Mutations in an antibody Fv directed at a DUF397 domain-containing protein

The target is a DUF397 domain-containing protein from Actinomycetes: MAPTATPRSVFTDWFRSTRSNNGNQCVEVRFDGDAVLIRDSKYRRDPAHRPADEPIITVTAREWSAFLDALRTAHRSPGALTASTAADGHTTLRHGTTVLRYTPPEWDAFLLGVHDGEFDRTALTV

The starting Fv, with heavy chain (HC) and light chain (LC) each numbered sequentially, is: VH: QVQLVQSGAEVKKPGASVKVSCKAFGYTFTDYYIHWVRQAPGQGLEWVGWINPEDGGANYAQKFQGRVTMTRDTSISTAYMELSRLRSDDTAVYYCARAELYNGPLDIWGQGTMVTVSS VL: DIQMTQSPSSVSASVGDRVTIACRASESVVKLFNWYQQRPGKAPQLLIYAADRLQSGVPSRFSGSGSGTDFTLTINSLQPEDFATYYCQQGFSYRRTFGGGTKLEIK

Structure prediction before any mutation:
């Protein structure tokens, strides 16, 4: 039996896949109760970028779970959070008007983490 | 019924171009990537590339870069693959197939289009 | 690009036999891995996706297994209509690759 990641608490700081080779180029995720927040670590590397303008995707835990299941089977997500691939191999992650763009290595590390269960979360207690 | 219907066989001379069409029926054309896969006589399957019909973005296998162009016309639910500067080793059956994502399984295939390149 | 190596390149078997076909990826594709069947003169058809999930309409004598780099397709109780060539394909990378194929000949 291959090791799988233990589901995370529903409240975390920003984290990334253990498969990422550095923190400057990765998909970052944070759990905040019923919300899941997603950002691009590259945004903060550009000194011309203002922190107040940082694009952050926010989805519900239910939308997140459905998205991860879709990624694991390479099917389209049933919700508003979508991933599509551009001609140069970059992945565009879209939710509403918010767009995040990832290089192939960033997205590959994220997918490896998804399949390892690293982005799974514990069920919320009512 | 969900299906992909391709244009008919083509015979071309070396140096010419060919444009194969793939018309989608029975589903929302822009919801699925169209992949192109070829098979030379007696040989295996070779991935040529994909197009996302939603935005027209395409990605090609490295060996076809600079010779292949994939396009679509969403008003008639049709994808196209054009291969230029043909040579005899481009002789193959060319298939279109669909996937929900760029990396998804190819769940519906067209019937194939034979392209023969000979002097 | 991720290289896919199928073995054997061909196999002969009798109706009723159990046949196993292997495919290896040059790097992990997790379970984003598909099997296709191509009968002579026909377009390929999807058999198995996500390494071990049977496509709708595919007989239960077909099964897939594996994760990471090593994958197998198994046909239990081989039938005459299973005479075909089988191809693996990775679906991890945005650039897809197929294995070289395994031709199944029924004796």
């Amino acid at each position: 039996m291959a090791p799988t990641a233990t589901p995370r608490s529903v409240f975390t700081d920003w984290f990334r896949s253990t498969r990422s080779n550095n923190g400057n180029q990765c998909v970052e995720v944070r759990f905040d109760g019923d919300a899941v927040l997603i950002r691009d670590s590259k945004y903060r590397r550009d000194p011309a970028h203002r922190p107040a303008d940082e694009p952050i995707i926010t989805v519900t835990a239910r939308e997140w779970s459905a998205f991860l299941d879709a990624l694991r089977t390479a099917h389209r997500s049933p919700g508003a959070l979508t991933a599509s691939t551009a001609a140069d191999g970059h992945t565009t992650l879209r939710h509403g008007t918010t767009v995040l763009r990832y290089t192939p290595p960033e997205w590959d590390a994220f997918l490896l983490g998804v399949h390892d269960g690293e982005f799974d979360r514990t069920a919320l207690t009512v | 019924q969900v299906q992909l219907v391709q244009s008919g066989a083509e015979v071309k001379k070396p140096g010419a171009s060919v444009k194969v069409s793939c018309k989608a029926f029975g589903y929302t054309f822009t919801d699925y990537y169209i992949h192109w896969v070829r098979q030379a006589p007696g040989q295996g399957l070779e991935w040529v590339g994909w197009i996302n019909p939603e935005d027209g973005g395409a990605n090609y296998a490295q060996k076809f870069q600079g010779r292949v162009t994939m396009t679509r016309d969403t008003s008639i639910s049709t994808a196209y693959m054009e291969l230029s500067r043909l040579r005899s080793d481009d002789t193959a059956v060319y298939y279109c197939a669909r996937a929900e994502l760029y990396n998804g399984p190819l769940d519906i295939w067209g019937q194939g289009t034979m392209v023969t390149v000979s002097s | 690009d991720i290289q896919m190596t199928q073995s054997p390149s061909s196999v002969s078997a009798s109706v009723g036999d159990r046949v196993t076909i292997a495919c290896r990826a040059s790097e992990s594709v997790v379970k984003l891995f598909n099997w296709y069947q191509q009968r002579p003169g026909k377009a390929p058809q999807l058999l198995i996706y996500a390494a071990d999930r049977l496509q709708s309409g595919v007989p239960s004598r077909f099964s897939g297994s594996g994760s990471g780099t090593d994958f197998t397709l198994t046909i239990n109780s081989l039938q005459p209509e299973d005479f075909a060539t089988y191809y693996c394909q990775q679906g991890f990378s945005y650039r897809r690759t197929f294995g070289g194929g395994t031709k199944l000949e029924i004796k």

All structures and binding outcomes here are computed predictions, with no experimental measurements behind them.

1. HC p.Asn103His, compared with the starting design as reference, produces far looser predicted binding. HC Asn103, in CDR-H3, only grazes target Ala74. The variant cannot be placed reliably on the target, so contacts offer no explanation, although a rigid ring may fit poorly where a small amide sits.

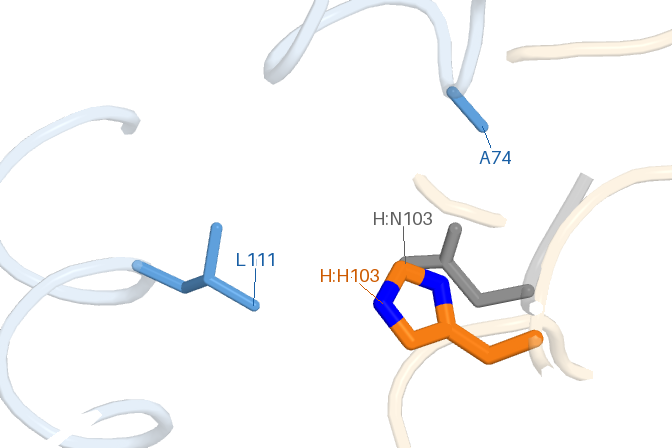
HC p.Asn103His is shown with target Ala74 and Leu111, the old side chain in gray, the new in orange and the target residues in blue. Each close-up shows one of several predicted models, with close polar atoms joined by dashes; the description keeps to bonds found in a majority of the models.

2. After HC p.Leu101His, the Fv is predicted to bind about as before. In CDR-H3, leucine rests against target Ala74, His75 and Arg76, whereas histidine meets Ala74 and Ala83. HC Glu100 also loses its hydrogen bond to the target Arg76 backbone. The new packing may offset these losses, and the reference is unchanged.

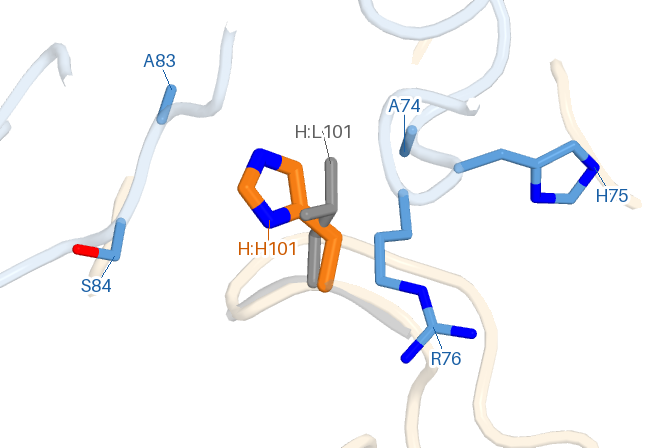
HC p.Leu101His is shown with target Ala74, His75, Arg76 and Ala83.

3. Once HC p.Tyr102His is made, the modelled interaction with the target is strengthened. Both rings lie against target Thr85, but histidine at this CDR-H3 position also forms a hydrogen bond with it. The gain may come from that bond, from the smaller side chain, or from both. This variant becomes the reference.

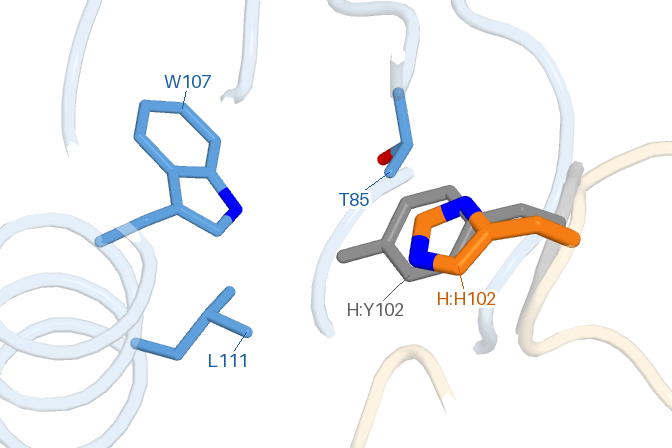
HC p.Tyr102His is shown with target Thr85, Trp107 and Leu111.

4. HC p.Leu101Tyr with LC p.Phe92Ser, compared with the reference, produces far looser predicted binding. In the reference, HC Leu101 touches target Ala74 and His75, while LC Phe92 in CDR-L3 covers Asp108, Leu111 and Leu112 on a target helix. The variant has no dependable modelled pose. Serine would remove much of that hydrophobic cover and tyrosine might crowd CDR-H3, but their effects cannot be separated. Neither is kept.

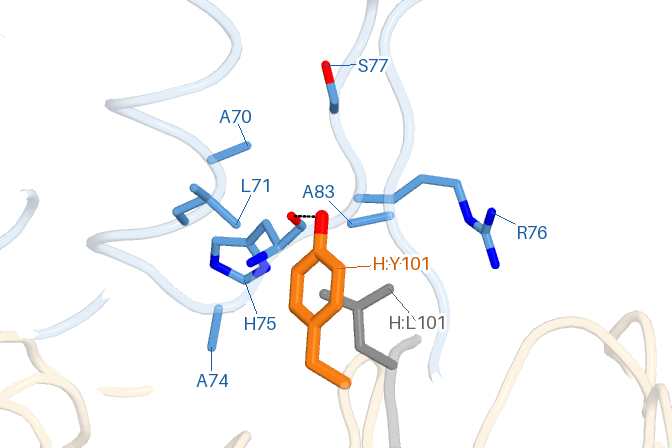
HC p.Leu101Tyr is shown with target residues including Ala74, His75 and Arg76.

5. After HC p.Tyr33Pro and LC p.Val30Asp, the Fv is expected to bind far more loosely. HC Tyr33 in CDR-H1 hydrogen-bonds to the target Thr85 backbone, and LC Val30 in CDR-L1 lies against target Leu112 and His115. The new contacts cannot be modelled with confidence. Proline lacks the tyrosine hydroxyl and aspartate brings charge to a partly nonpolar patch, so either could be responsible. The reference stands.

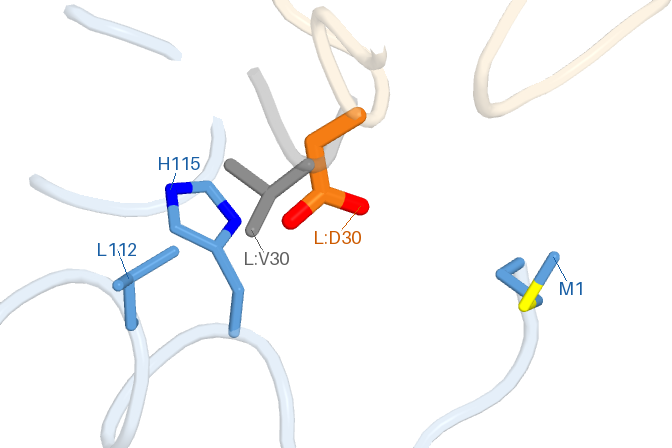
LC p.Val30Asp is shown with target Met1, Leu112 and His115.

6. Once HC p.Asn103Phe is made, the predicted interaction is severely undermined. Phenylalanine presses on target Ala74, which asparagine only skims. HC Trp50 gains contact with target Ala86 and LC Tyr49 a hydrogen bond to target His75, while LC Leu32 leaves target Thr73. These shifts do not explain so large a loss. Together with variant 1, the result suggests that rings suit this position poorly, and asparagine stays.

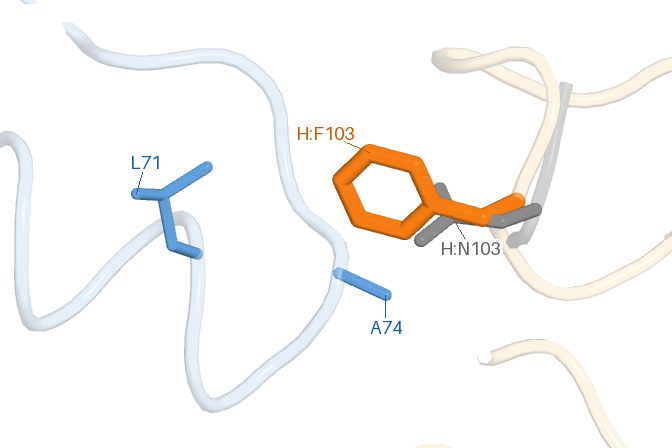
HC p.Asn103Phe is shown with target Leu71 and Ala74.

7. HC p.His102Phe, compared with the reference, produces looser predicted binding. Phenylalanine still lies against target Thr85 but cannot supply the histidine's hydrogen bond. It also restores a ring much like the original tyrosine, so size is as plausible a cause as the missing bond. The reference keeps histidine.

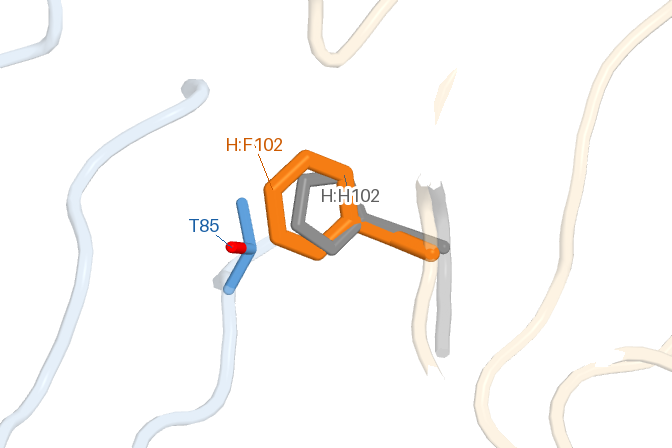
HC p.His102Phe is shown with target Thr85.

8. After HC p.Trp50Leu and HC p.Glu100Pro, the Fv is predicted to bind far more loosely. In CDR-H2, leucine loses the tryptophan's contact with target Thr85. In CDR-H3, glutamate hydrogen-bonds to target His75 and Arg76, partly through backbone atoms, whereas proline, lacking both carboxylate and backbone NH, merely rests on His75. LC Tyr49 gains target Thr73, but HC His102 loses its bond to Thr85, and LC Leu32 and LC Phe92 leave target Thr73 and Asp108, respectively. The disturbance cannot be assigned to either mutation, and both are dropped.

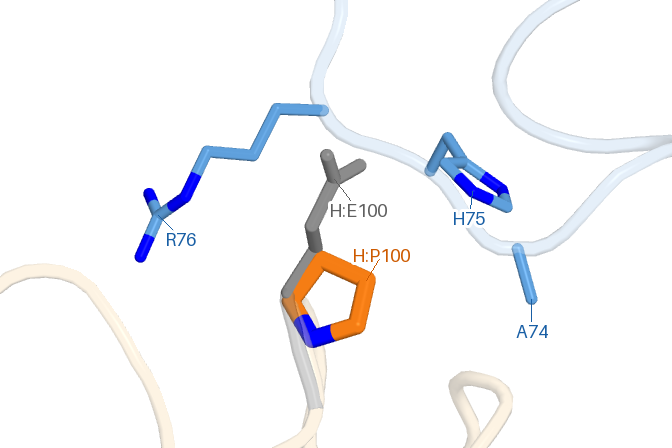
HC p.Glu100Pro is shown with target Ala74, His75 and Arg76.

9. Once LC p.Leu32Ile and LC p.Tyr94Arg are made, the modelled interaction is preserved at about the reference level. Isoleucine in CDR-L1 keeps target His115 but gives up Thr73 and Ala74. Arginine in CDR-L3 keeps target Gly89, loses Pro104 and hydrogen-bonds to the Ala87 backbone, which HC Asn59 releases. Target Thr85 loses its packing with HC Trp50 and its bond to HC His102, while HC Glu100 settles against target Arg76. Gains and losses may cancel, and the pair is not retained.

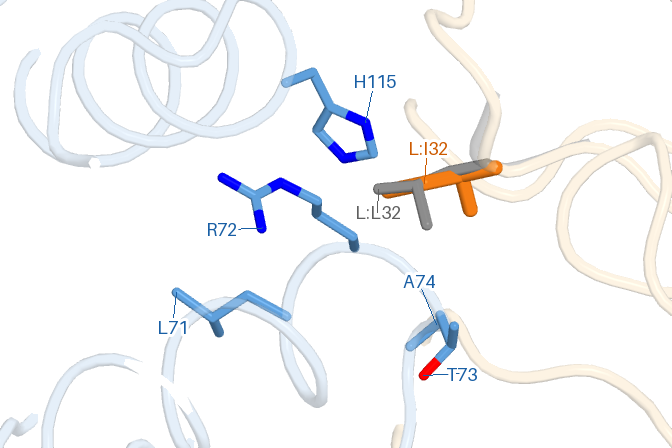
LC p.Leu32Ile is shown with target residues including Thr73, Ala74 and His115.

10. HC p.Asn59Met with HC p.Glu100Gln produces predicted binding roughly equivalent to that of the reference. Methionine in CDR-H2 replaces a hydrogen bond to the target Ala87 backbone with packing on that residue. Glutamine lies against target His75 and Arg76 and, of the glutamate's hydrogen bonds, retains that to the Arg76 backbone. Packing appears able to stand in for some polar contacts here. The reference is unchanged.

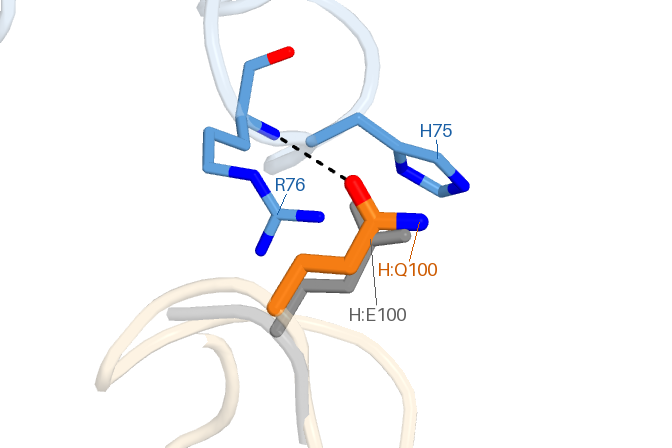
HC p.Glu100Gln is shown with target His75 and Arg76.

11. After HC p.His102Ile and HC p.Asn103Gln, the Fv is expected to bind much as before. Isoleucine touches target Thr85 without a hydrogen bond, and glutamine brushes target Thr85, Trp107 and Leu111 as well as Ala74. HC Glu100 exchanges its bond to the target Arg76 backbone for packing and a salt bridge, while LC Leu32 and LC Ala50 leave target Thr73. The pair is not kept, but it suggests that HC position 103 accommodates a flexible amide more readily than a ring.

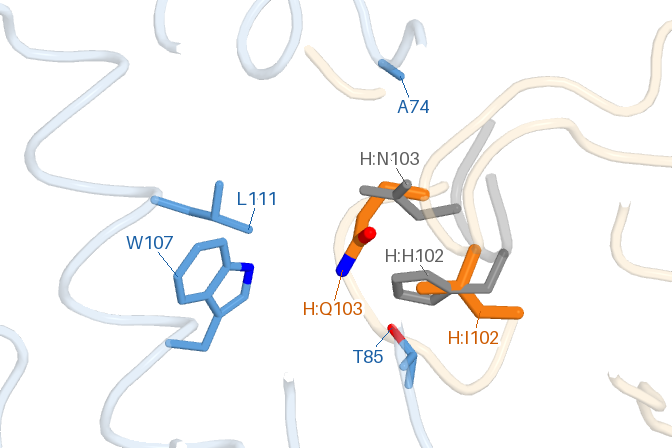
HC p.His102Ile and HC p.Asn103Gln are shown with target Ala74, Thr85, Trp107 and Leu111.

12. Once HC p.Leu101Val is made, the predicted interaction is strengthened. Leucine in this reference touches target Ala74 and His75, and valine adds Arg76. The adjacent HC Glu100 also gains packing and a salt bridge with that arginine. The shorter, beta-branched side chain may let CDR-H3 sit more snugly along this stretch of the target. This variant becomes the reference.

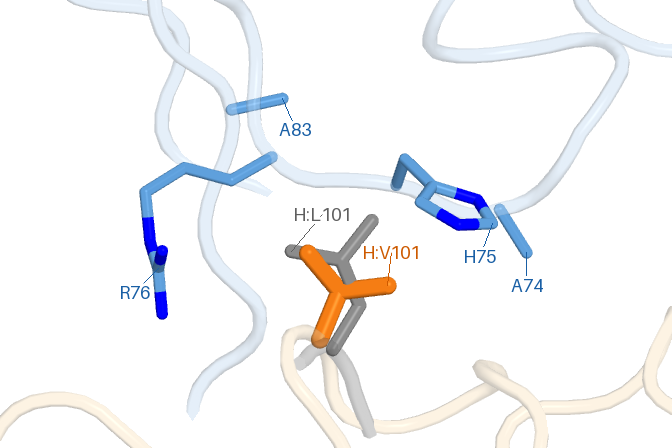
HC p.Leu101Val is shown with target Ala74, His75, Arg76 and Ala83.

13. HC p.Asn103His, compared with the new reference, produces far looser predicted binding. Histidine turns the asparagine's glancing contact with target Ala74 into closer packing, LC Tyr94 gains target Thr85, and LC Ala50 loses target Thr73. These modest changes leave the penalty unexplained, but the apparent intolerance of rings persists despite altered neighbours. The mutation is discarded.

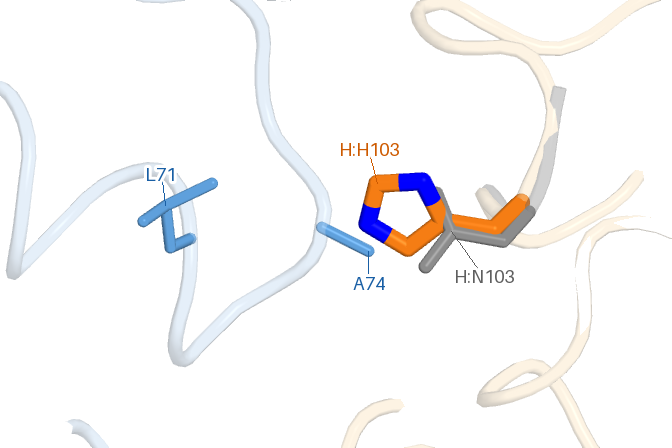
HC p.Asn103His is shown with target Leu71 and Ala74.

14. After HC p.His102Ile and LC p.Phe33Leu, the Fv is predicted to bind about as before. Isoleucine keeps the packing on target Thr85 but not the hydrogen bond, and neither residue at LC position 33, in CDR-L1, has lasting contact with the target. HC Trp50 gains target Ala86 and LC Tyr94 gains target Thr85, which may compensate for the bond. The reference stands.

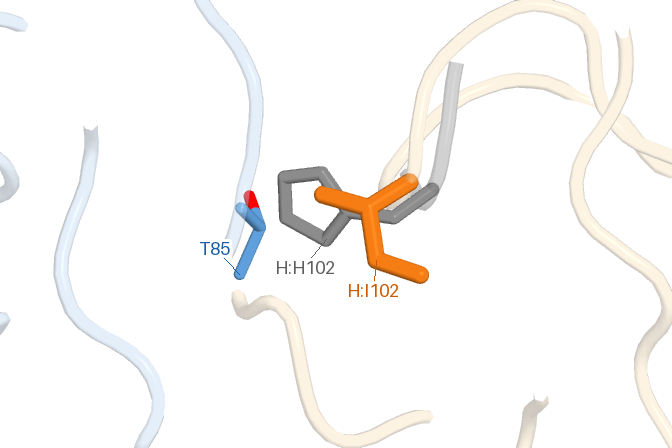
HC p.His102Ile is shown with target Thr85.

15. Once HC p.His102Ile and LC p.Arg96Ala are made, the modelled interaction is strengthened. The contact changes of variant 14 recur, and LC Leu32 additionally reaches target Leu111. Neither arginine nor alanine at LC position 96, in CDR-L3, consistently touches the target. The comparison with variant 14 suggests that removing this long, charged side chain helps indirectly, perhaps by letting nearby loops settle, although it is not tested alone. Both mutations enter the reference.

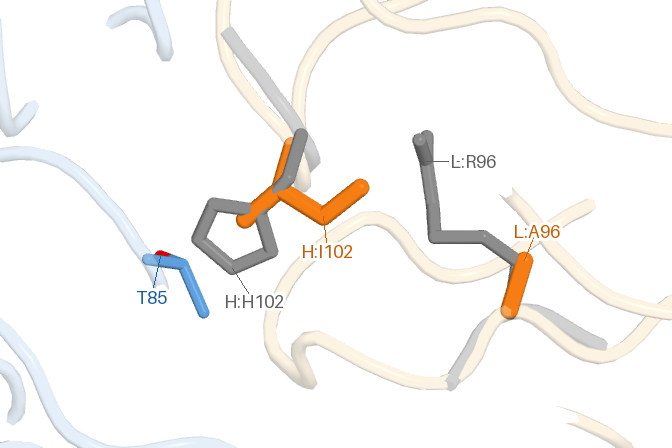
HC p.His102Ile and LC p.Arg96Ala are shown with target Thr85.

16. LC p.Leu32Glu, compared with the reference, produces far looser predicted binding. Leucine spans target Thr73, Ala74, Leu111 and His115, whereas glutamate retains only His115, to which it adds a hydrogen bond. LC Ala50 also loses target Thr73, though HC Glu100 gains packing on target His75. The new bond probably cannot repay the lost packing and the cost of stripping water from a carboxylate. Leucine stays.

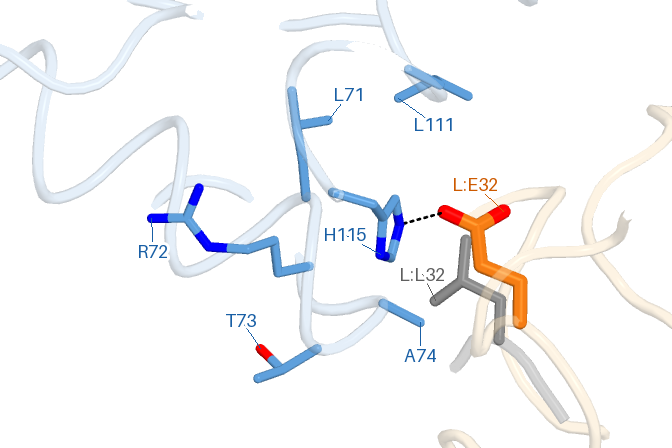
LC p.Leu32Glu is shown with target residues including Thr73, Ala74, Leu111 and His115.

17. After HC p.Asn103Gln and LC p.Arg53Phe, the Fv is expected to bind much as before. Glutamine adds faint contacts with target Thr85 and Trp107 to those with Ala74 and Leu111. Phenylalanine in CDR-L2 rests on target Thr73, which arginine only grazes. HC Glu100 gains packing on target His75, but HC Trp50 loses target Ala86 and LC Leu32 loses target Thr73 and Leu111. Packing seems merely redistributed, and the reference is unchanged.

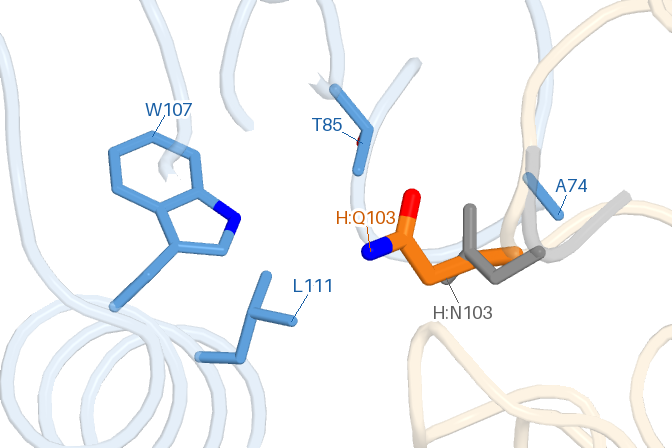
HC p.Asn103Gln is shown with target Ala74, Thr85, Trp107 and Leu111.

The best design overall is variant 15, which carries HC p.Leu101Val, HC p.Tyr102Ile (by way of histidine) and LC p.Arg96Ala and is predicted to bind far more tightly than the start: VH: QVQLVQSGAEVKKPGASVKVSCKAFGYTFTDYYIHWVRQAPGQGLEWVGWINPEDGGANYAQKFQGRVTMTRDTSISTAYMELSRLRSDDTAVYYCARAEVINGPLDIWGQGTMVTVSS VL: DIQMTQSPSSVSASVGDRVTIACRASESVVKLFNWYQQRPGKAPQLLIYAADRLQSGVPSRFSGSGSGTDFTLTINSLQPEDFATYYCQQGFSYRATFGGGTKLEIK

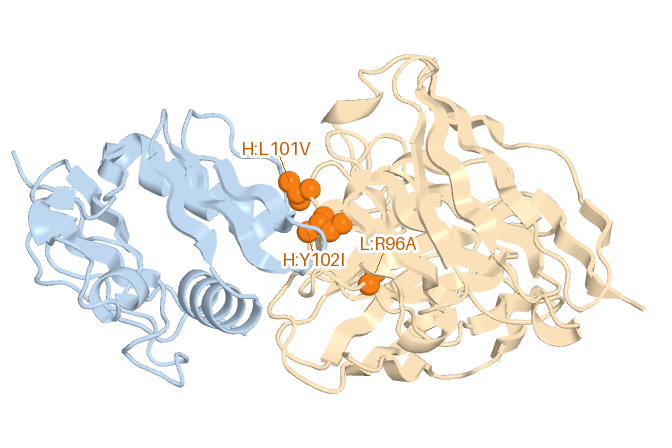
The whole final complex is shown with the target in pale blue, the Fv in pale orange and the side chains that differ from the start as orange spheres.

The predictions favor a binder that engages three parts of this target. Along target Thr73 to Arg76, they favor compact valine at HC 101 beside a hydrogen-bonding residue at HC 100. Glutamate there forms a salt bridge with target Arg76, though glutamine is tolerated in a paired variant. LC Tyr49 and LC Ala50 complete this patch against target His75 and Thr73.

Along target Thr85 to Gly89, HC Tyr33 and HC Asn59 hydrogen-bond to the backbone, while HC Trp50 and LC Tyr94 supply aromatic packing. At HC 102, the models favor histidine or isoleucine over the larger tyrosine and phenylalanine, and a hydrogen bond from this position appears optional.

On the helix face from target Asp108 to His115, the predictions favor nonpolar cover from LC Val30, LC Leu32 and LC Phe92. Away from direct contact, they favor a small alanine at LC 96 in combination with HC Ile102.

The clearest things to avoid are a ring at HC 103, where an amide is preferred, and a negative charge at LC 32. Predicted binding also falls steeply with HC Tyr101 plus LC Ser92, HC Pro33 plus LC Asp30, and HC Leu50 plus HC Pro100, although each mutation's share in these pairs is unresolved.